The target was a t-SNARE coiled-coil homology domain-containing protein from Euteleostomi, possibly a single domain of it. The site was a long helical surface, where aliphatic and aromatic side chains lay among polar and charged ones.

Target sequence: MAELQMLLEEEIPAGRRALLDSFTNLERVADYCESNYVQSPDKHRALEETKDYTSQSLASVAYLINTLANNVLQMLDIQASQLQRMESSINHISQISHSQGSWTRVIK

Starting design, an 83-residue minibinder: ALEQFVPLFLELFRMVADDTGAVTVPQIVRQIRRQAAGLKDAIDEQDSVPGDDLEDYARSLQRALQELIAEVADLRRQRARNQ

Predicted starting complex, target first:
Amino acid sequence: MAELQMLLEEEIPAGRRALLDSFTNLERVADYCESNYVQSPDKHRALEETKDYTSQSLASVAYLINTLANNVLQMLDIQASQLQRMESSINHISQISHSQGSWTRVIK
Amino acid sequence: ALEQFVPLFLELFRMVADDTGAVTVPQIVRQIRRQAAGLKDAIDEQDSVPGDDLEDYARSLQRALQELIAEVADLRRQRARNQ
């Protein structure tokens, strides 16, 4: 319960904010690399700097997306476990009064 | 959505790792701006994903990211050999 609340209220929203900030950072990277290229007396060096800076920025974005995906999947695992425990409790009670088959189709 | 973003992301990694000399700074800059717009659109679209589809969405994203990480590792190894 506390772990699910942390994911929903803190970790997933923070991950989404970090991705939005990464969008702004990619725009800043594009602006910087363009200006650096235009003003550089050594165009070959400017190209290598652009490749390095872009590569670092892309790796950062990939890491943030992976982190967010992991947090979402962890949230779903917790929710599925909670539903499975509810299904088991209902099935235990309903074996006294109802057919088991009808209850398992209700749970996602 | 995000799954469409990842193939475009791979194109930019390939451009950055290119050592043939065909890729220019204006081309890289143009692609960065395209990727930034695509990322923003994907984030905005994710907010509207129905809860029923959320697990499929997250698993597809993770699969695409695993492919991205493997491809980047291959390109970095190729770049190190060419140095």
């Amino acid at each position: 319960m506390a772990e699910l609340q942390m994911l929903l209220e803190e970790e997933i929203p923070a991950g989404r904010r970090a991705l939005l900030d990464s969008f702004t950072n990619l725009e800043r990277v594009a602006d910087y690399c363009e200006s650096n290229y235009v003003q550089s007396p050594d165009k070959h060096r400017a190209l290598e700097e652009t490749k390095d800076y872009t590569s670092q920025s892309l790796a950062s974005v990939a890491y943030l997306i992976n982190t967010l995906a992991n947090n979402v999947l962890q949230m779903l695992d917790i929710q599925a476990s909670q539903l499975q425990r509810m299904e088991s409790s209902i099935n235990h009670i309903s074996q006294i009064s109802h057919s088991q088959g009808s209850w398992t189709r209700v749970i996602k | 959505a995000l799954e469409q973003f990842v193939p475009l992301f791979l194109e930019l990694f390939r451009m950055v790792a290119d050592d043939t000399g065909a890729v220019t700074v204006p081309q890289i800059v143009r692609q960065i701006r395209r990727q930034a717009a695509g990322l923003k659109d994907a984030i905005d679209e994710q907010d509207s994903v129905p809860g029923d589809d959320l697990e499929d969405y997250a698993r597809s994203l993770q699969r695409a990211l695993q492919e991205l990480i493997a491809e980047v590792a291959d390109l970095r190894r190729q770049r190190a050999r060419n140095q």

All structures and outcomes were computed rather than measured, so the effects reported are expectations that real binding may not follow. Each candidate was made from, and compared with, the best design up to that point, termed the working design.

The first candidate, P26V/R59E, altered a helix 2 proline that rested against target Y37 and a helix 3 arginine that lay on target L73. Its predicted strength of binding shrank, and it was set aside. The binder could not be placed reliably, so no contacts were available to explain the loss or assign it to either mutation.

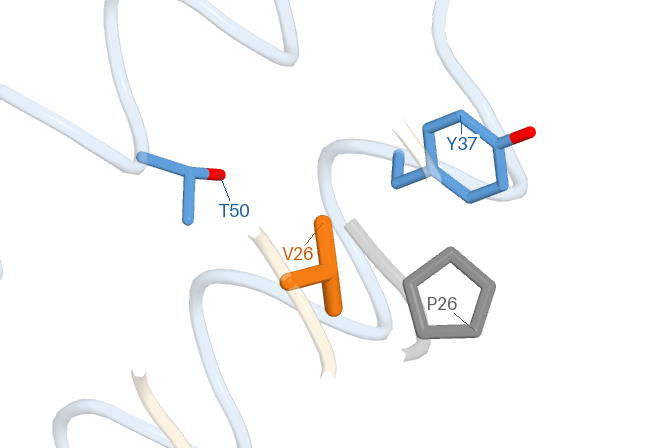
P26V overlaid on the earlier design's pose, with the old side chain in gray, the new one in orange and target Y37 and T50 in blue. Throughout, dashed lines are the polar contacts of just the one model drawn; the text goes by what most predictions agree on, which may be fewer bonds.

V25F/I28E changed two helix 2 residues, the valine contacting target Y37, L47 and T50 and the isoleucine contacting target T50. The modelled hold on the target became far looser, and the pair was dropped. No dependable pose emerged. The ring may have crowded its site, or the carboxylate may have been poorly accommodated in place of a nonpolar group.

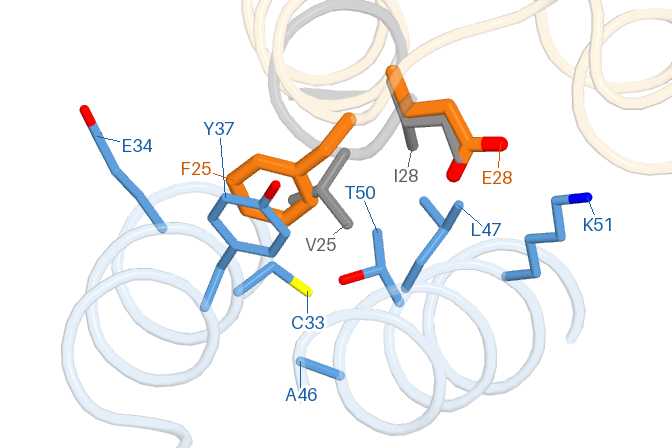
V25F/I28E with target C33, E34, Y37, A46, L47, T50 and K51.

R79N replaced a helix 3 arginine that formed salt bridges with target E48 and D52. It registered as probably neutral for predicted affinity and was not kept. The asparagine made no stable contact with the target, suggesting that these salt bridges contributed little, as is common when water competes for the charges.

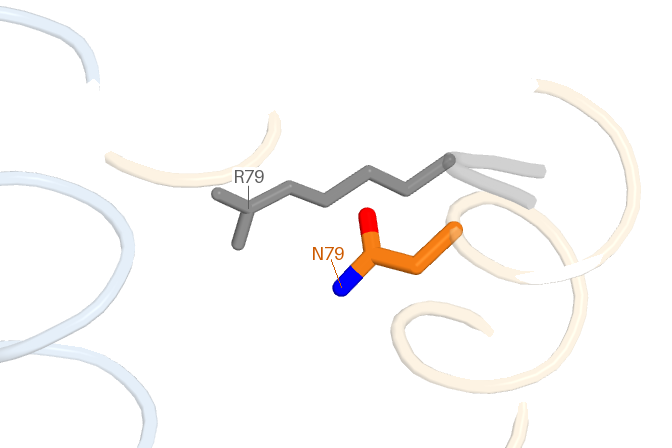
R79N with the old binder overlaid on the new pose and no target residue near enough to be drawn.

R33V/K40L exchanged two basic residues in helix 2. The arginine had touched target A30 and paired with target D31 and E34, while the lysine had lain across target L20 and F23. For this variant, predicted binding weakened greatly, and the working design stood. No reliable pose was obtained; lost charge pairing was a plausible cause but could not be separated from the change at binder position 40.

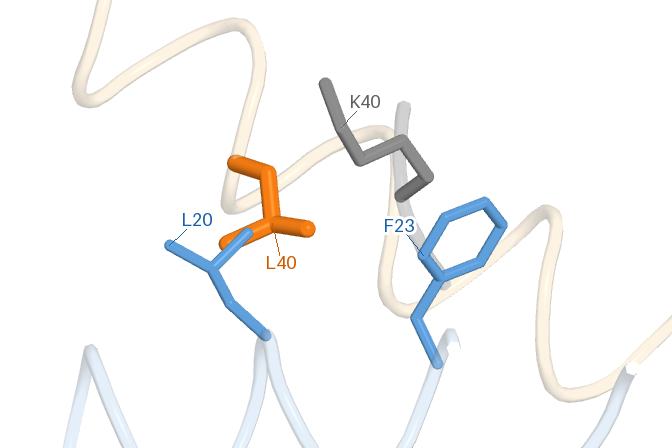
K40L overlaid on the earlier design's pose, with target L20 and F23.

D18Q/L39F involved a loop aspartate with a backbone hydrogen bond to target K51 and a helix 2 leucine touching target F23. The computed hold was neither appreciably tighter nor looser, and neither mutation was retained. The glutamine preserved the hydrogen bond, and the phenylalanine reached target L19, F23, L26, V61 and I65. Binder F5, however, lost target I65, so one contact may simply have been traded for another.

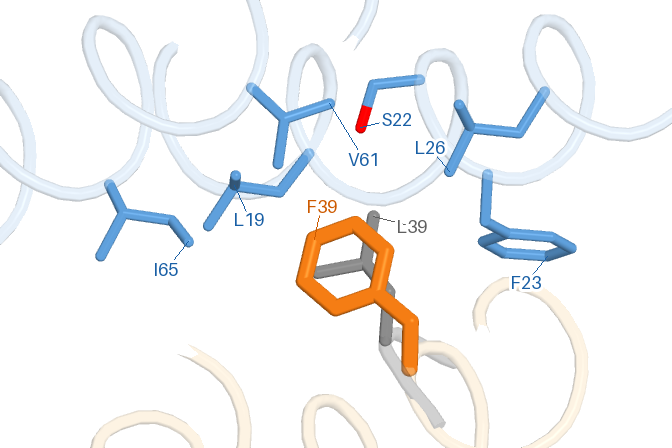
L39F with target L19, S22, F23, L26, V61 and I65.

Q46F replaced a helix 2 glutamine that only grazed target L68. The prediction indicated a large affinity gain, and this candidate became the working design. The phenylalanine packed against target L68 and V72; elsewhere, binder L39 gained target V61 and binder R79 lost its salt bridge to target D52. The ring probably covered a hydrophobic patch that the polar amide had left exposed.

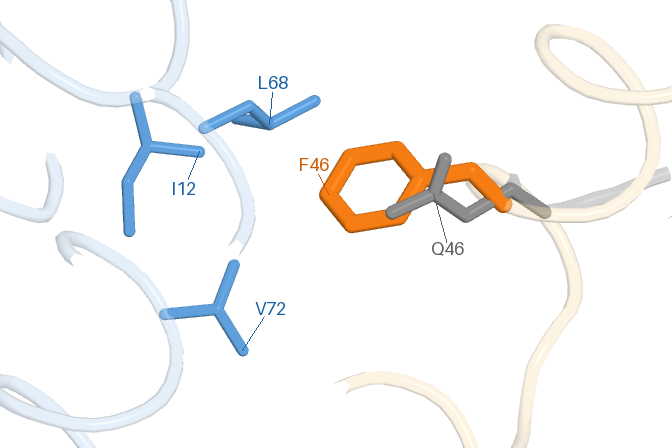
Q46F with target I12, L68 and V72.

K40E/L65G altered the lysine lying on target L20 and F23 and a helix 3 leucine contacting target I65 and N66. Predicted binding strength grew greatly, and both mutations were carried forward. The glutamate kept only target F23, and the glycine merely skirted target A62, I65 and N66. Binder A36 gained target E27, binder L68 gained target A62, and binder L39 exchanged target V61 for S22. Removing the leucine may have let helix 3 settle closer, although neither mutation was tested alone.

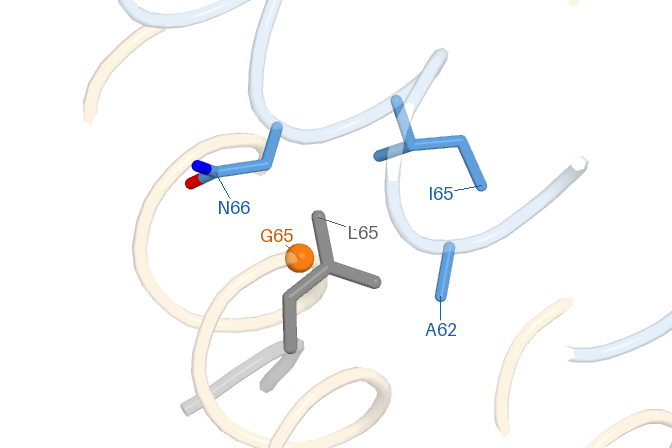
L65G with target A62, I65 and N66.

F9M/I32W changed a helix 1 phenylalanine touching target L58, V61 and A62 and a helix 2 isoleucine touching target L26, A30 and T54. The expected hold loosened, and the candidate was discarded. The methionine kept target L58 and V61, while the tryptophan spread over target L26, V29, A30, C33, Y53, T54 and S57. Binder R33 and A36 lost target A30 and E27, respectively. Despite its broader contacts, the indole may have displaced helix 2, or the flexible methionine may have packed less well than the ring.

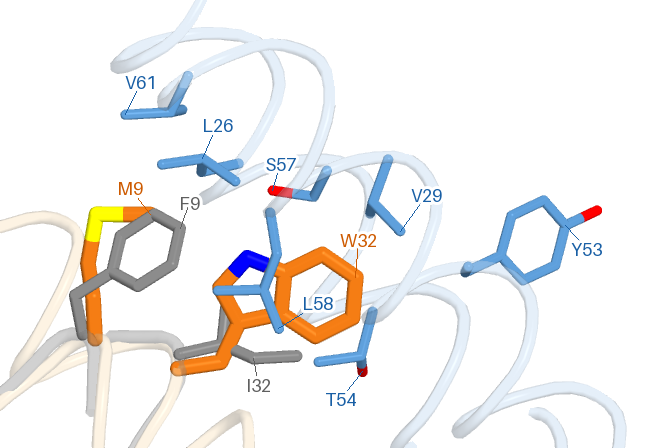
F9M/I32W with target L26, V29, Y53, T54, S57, L58 and V61.

V16L lengthened a helix 1 side chain that met target K51 and T54. Little change in affinity was predicted, and the valine stayed. The leucine added target S55, while binder A36 lost target E27. The position seemed to have room for a larger aliphatic group without benefiting from it.

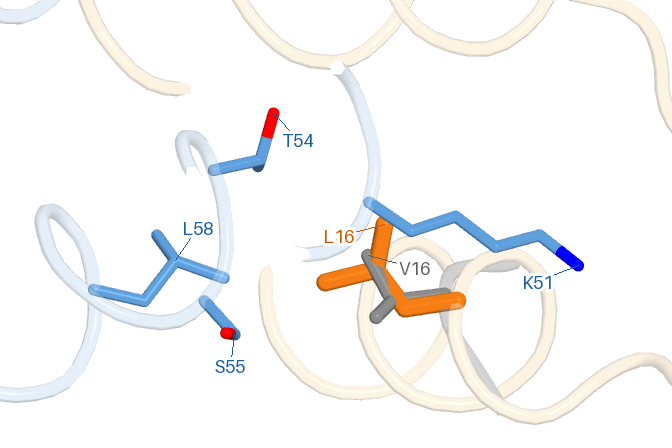
V16L with target K51, T54, S55 and L58.

V25I/F46I altered the valine against target Y37, L47 and T50 and the phenylalanine against target L68 and V72. For this variant, the modelled strength of binding fell, and it was not adopted. Binder I25 added target A46, but binder I46 only brushed target L68. The shorter, branched side chain probably could not span the patch covered by the ring, in keeping with Q46F, though a cost from V25I was not excluded.

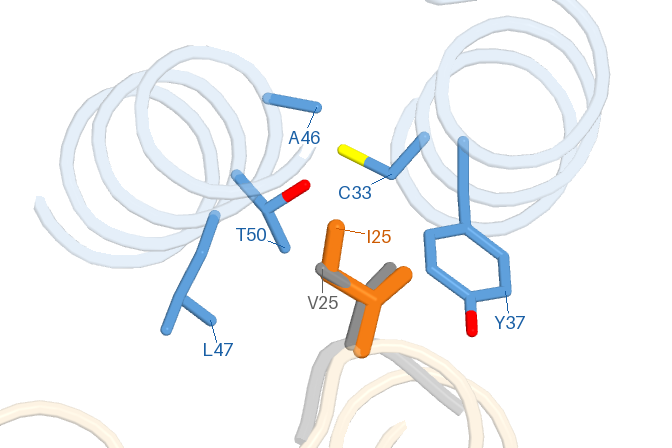
V25I with target C33, Y37, A46, L47 and T50.

L12K/L54S replaced a helix 1 leucine on target T54 and L58 and a helix 3 leucine on target V72 and L76. The predicted hold was much looser, so both leucines remained. The lysine found no lasting contact, and the serine retained only target L76. Binder F5 and L39 also lost target I65 and S22, respectively. Polar groups presumably covered these largely nonpolar surfaces poorly.

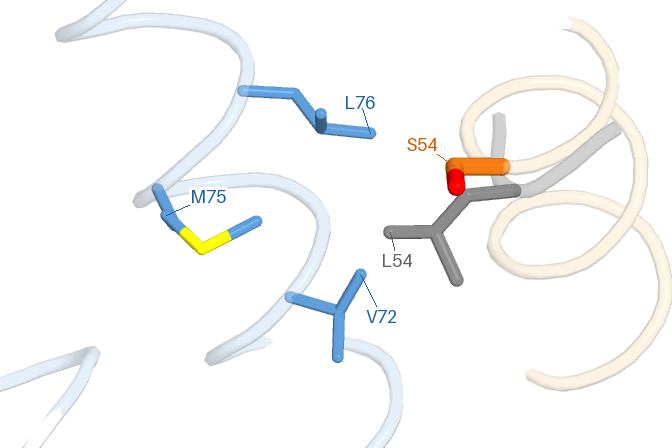
L54S with target V72, M75 and L76.

V16Q/D18Y changed the valine beside target K51 and T54 and the loop aspartate with its backbone hydrogen bond to target K51. The calculation pointed to a large affinity loss, and the pair was rejected. The glutamine touched target K51 and hydrogen-bonded to target T54, but the tyrosine had no consistent partner. Among other shifts, binder L12 lost target T54 and binder F5 lost target I65. The new hydrogen bond apparently did not offset the disturbance to the loop and helix 1.

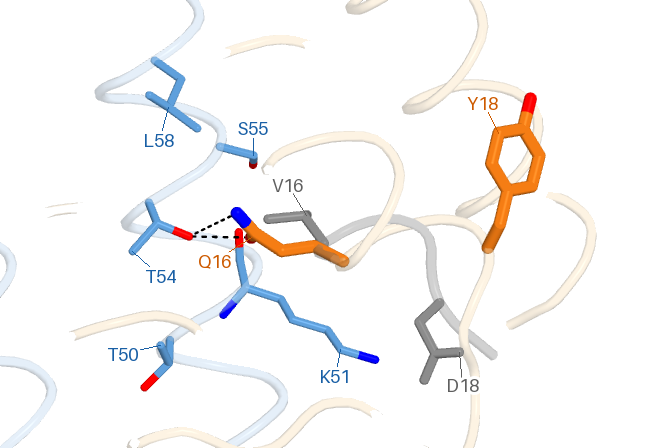
V16Q/D18Y with target T50, K51, T54, S55 and L58.

F5D/I28N replaced a helix 1 phenylalanine contacting target I65 and the isoleucine contacting target T50. Computed binding strength shrank sharply, leaving the working design unchanged. The binder's placement was too uncertain to read contacts from. Losing these hydrophobic side chains may have weakened the interface or the binder's own fold.

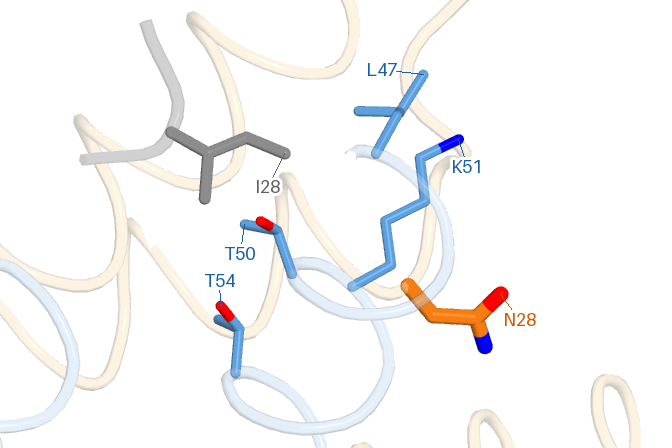
I28N overlaid on the earlier design's pose, with target L47, T50, K51 and T54.

V29A shortened a helix 2 residue lying against target A30, C33 and E34. The modelled hold stayed about the same, and the mutation was not taken up. The alanine kept target A30 and E34, while binder V25 picked up target C33, perhaps compensating for the missing methyl groups.

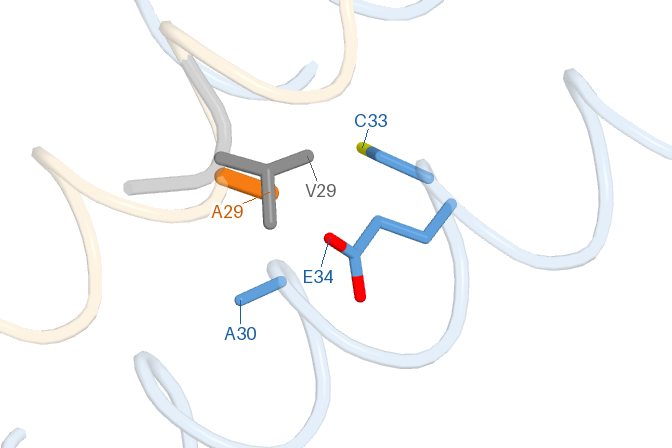
V29A with target A30, C33 and E34.

V16L/R76F altered the valine on target K51 and T54 and a helix 3 arginine in marginal contact with target S55 and A59. The pair appeared neutral for predicted affinity and was not retained. The leucine kept the valine's partners, and the phenylalanine settled on target S55 and A59. These small residues may have offered the ring too little surface to matter.

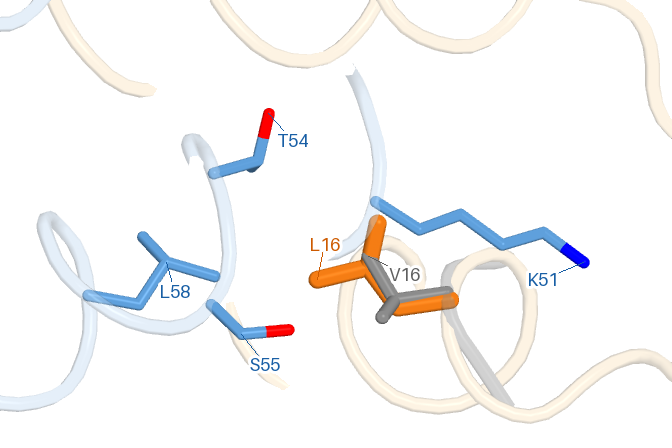
V16L with target K51, T54, S55 and L58.

Q35V/E40K changed two helix 2 residues, a glutamine that scarcely met target L26 and the glutamate on target F23. Predicted binding strengthened, and this candidate became the working design. The valine still only grazed target L26, whereas the restored lysine regained target L20. Binder L39 switched from target S22 to V61, binder L61 gained target L68, and binder A36 lost target E27. Lysine's longer aliphatic stem may have suited this nonpolar patch, but the valine could also have contributed indirectly.

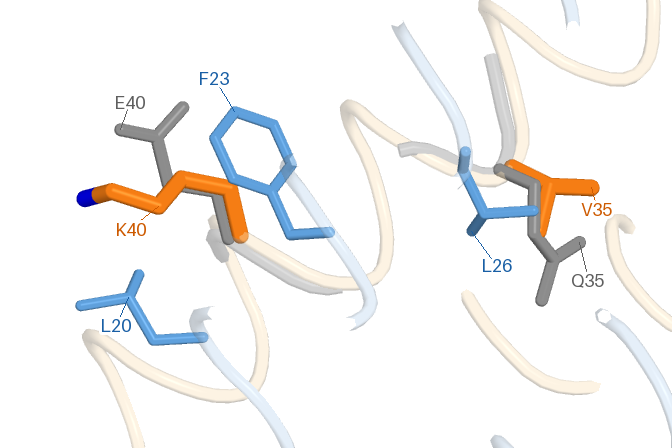
Q35V/E40K with target L20, F23 and L26.

F9Y added a hydroxyl to the helix 1 ring resting on target L58 and V61. The expected hold was essentially unchanged, and the phenylalanine was kept. The tyrosine maintained both contacts and hydrogen-bonded to the backbone of target L58, which may only have repaid the cost of removing water from the hydroxyl.

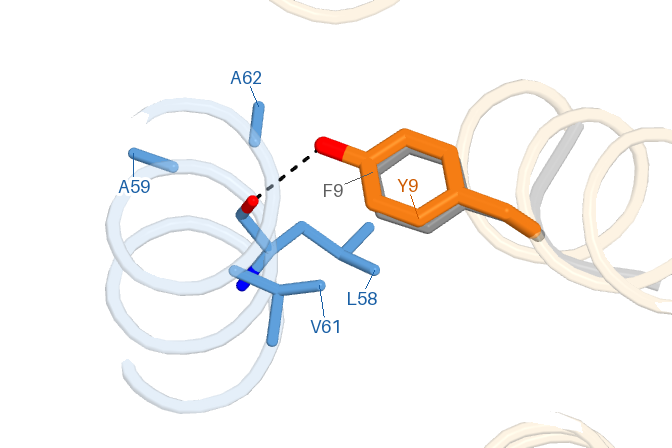
F9Y with target L58, A59, V61 and A62.

The best design overall was the Q35V/E40K candidate. It differed from the start by Q35V/Q46F/L65G, had a confidently modelled interface and was predicted to bind far better.

Final sequence: ALEQFVPLFLELFRMVADDTGAVTVPQIVRQIRRVAAGLKDAIDEFDSVPGDDLEDYARSLQRAGQELIAEVADLRRQRARNQ

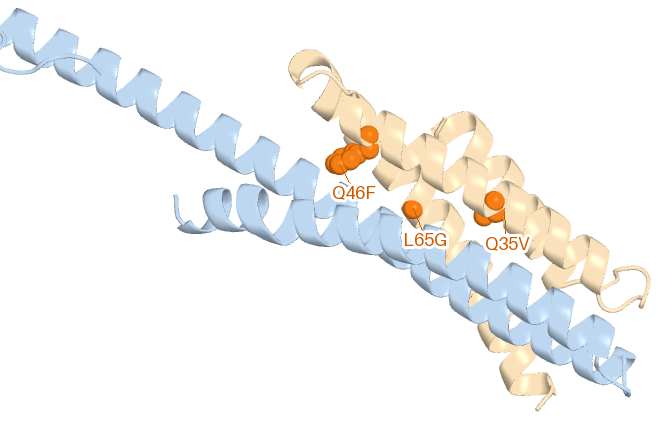
The final complex, with the target in pale blue, the binder in pale orange and the side chains that differ from the start as orange spheres.

Taken together, the predictions favored an extended hydrophobic face across all three binder helices. The clearest preference was for an aromatic ring at binder position 46, over target L68 and V72. Glycine at binder position 65, facing target I65 and N66, was favored alongside valine at 35 and lysine at 40, although these were tested only in pairs. Nonpolar binder residues F5, F9, L12, V16, V25, I28, I32 and L54 carried much of the remaining packing. Binder R33 supplied a positive charge for target D31 and E34, and the loop at binder D18 made a backbone hydrogen bond to target K51.

The predictions disfavored paired mutations that put polar or charged groups into that face, introduced large aromatics at binder positions 18, 25 or 32, or removed binder P26 with R59 or R33 with K40. They were largely indifferent to tyrosine at binder position 9, leucine at 16, alanine at 29 and asparagine at 79, and to the candidates carrying phenylalanine at 39 or 76. Added contacts alone were therefore a poor guide to predicted affinity.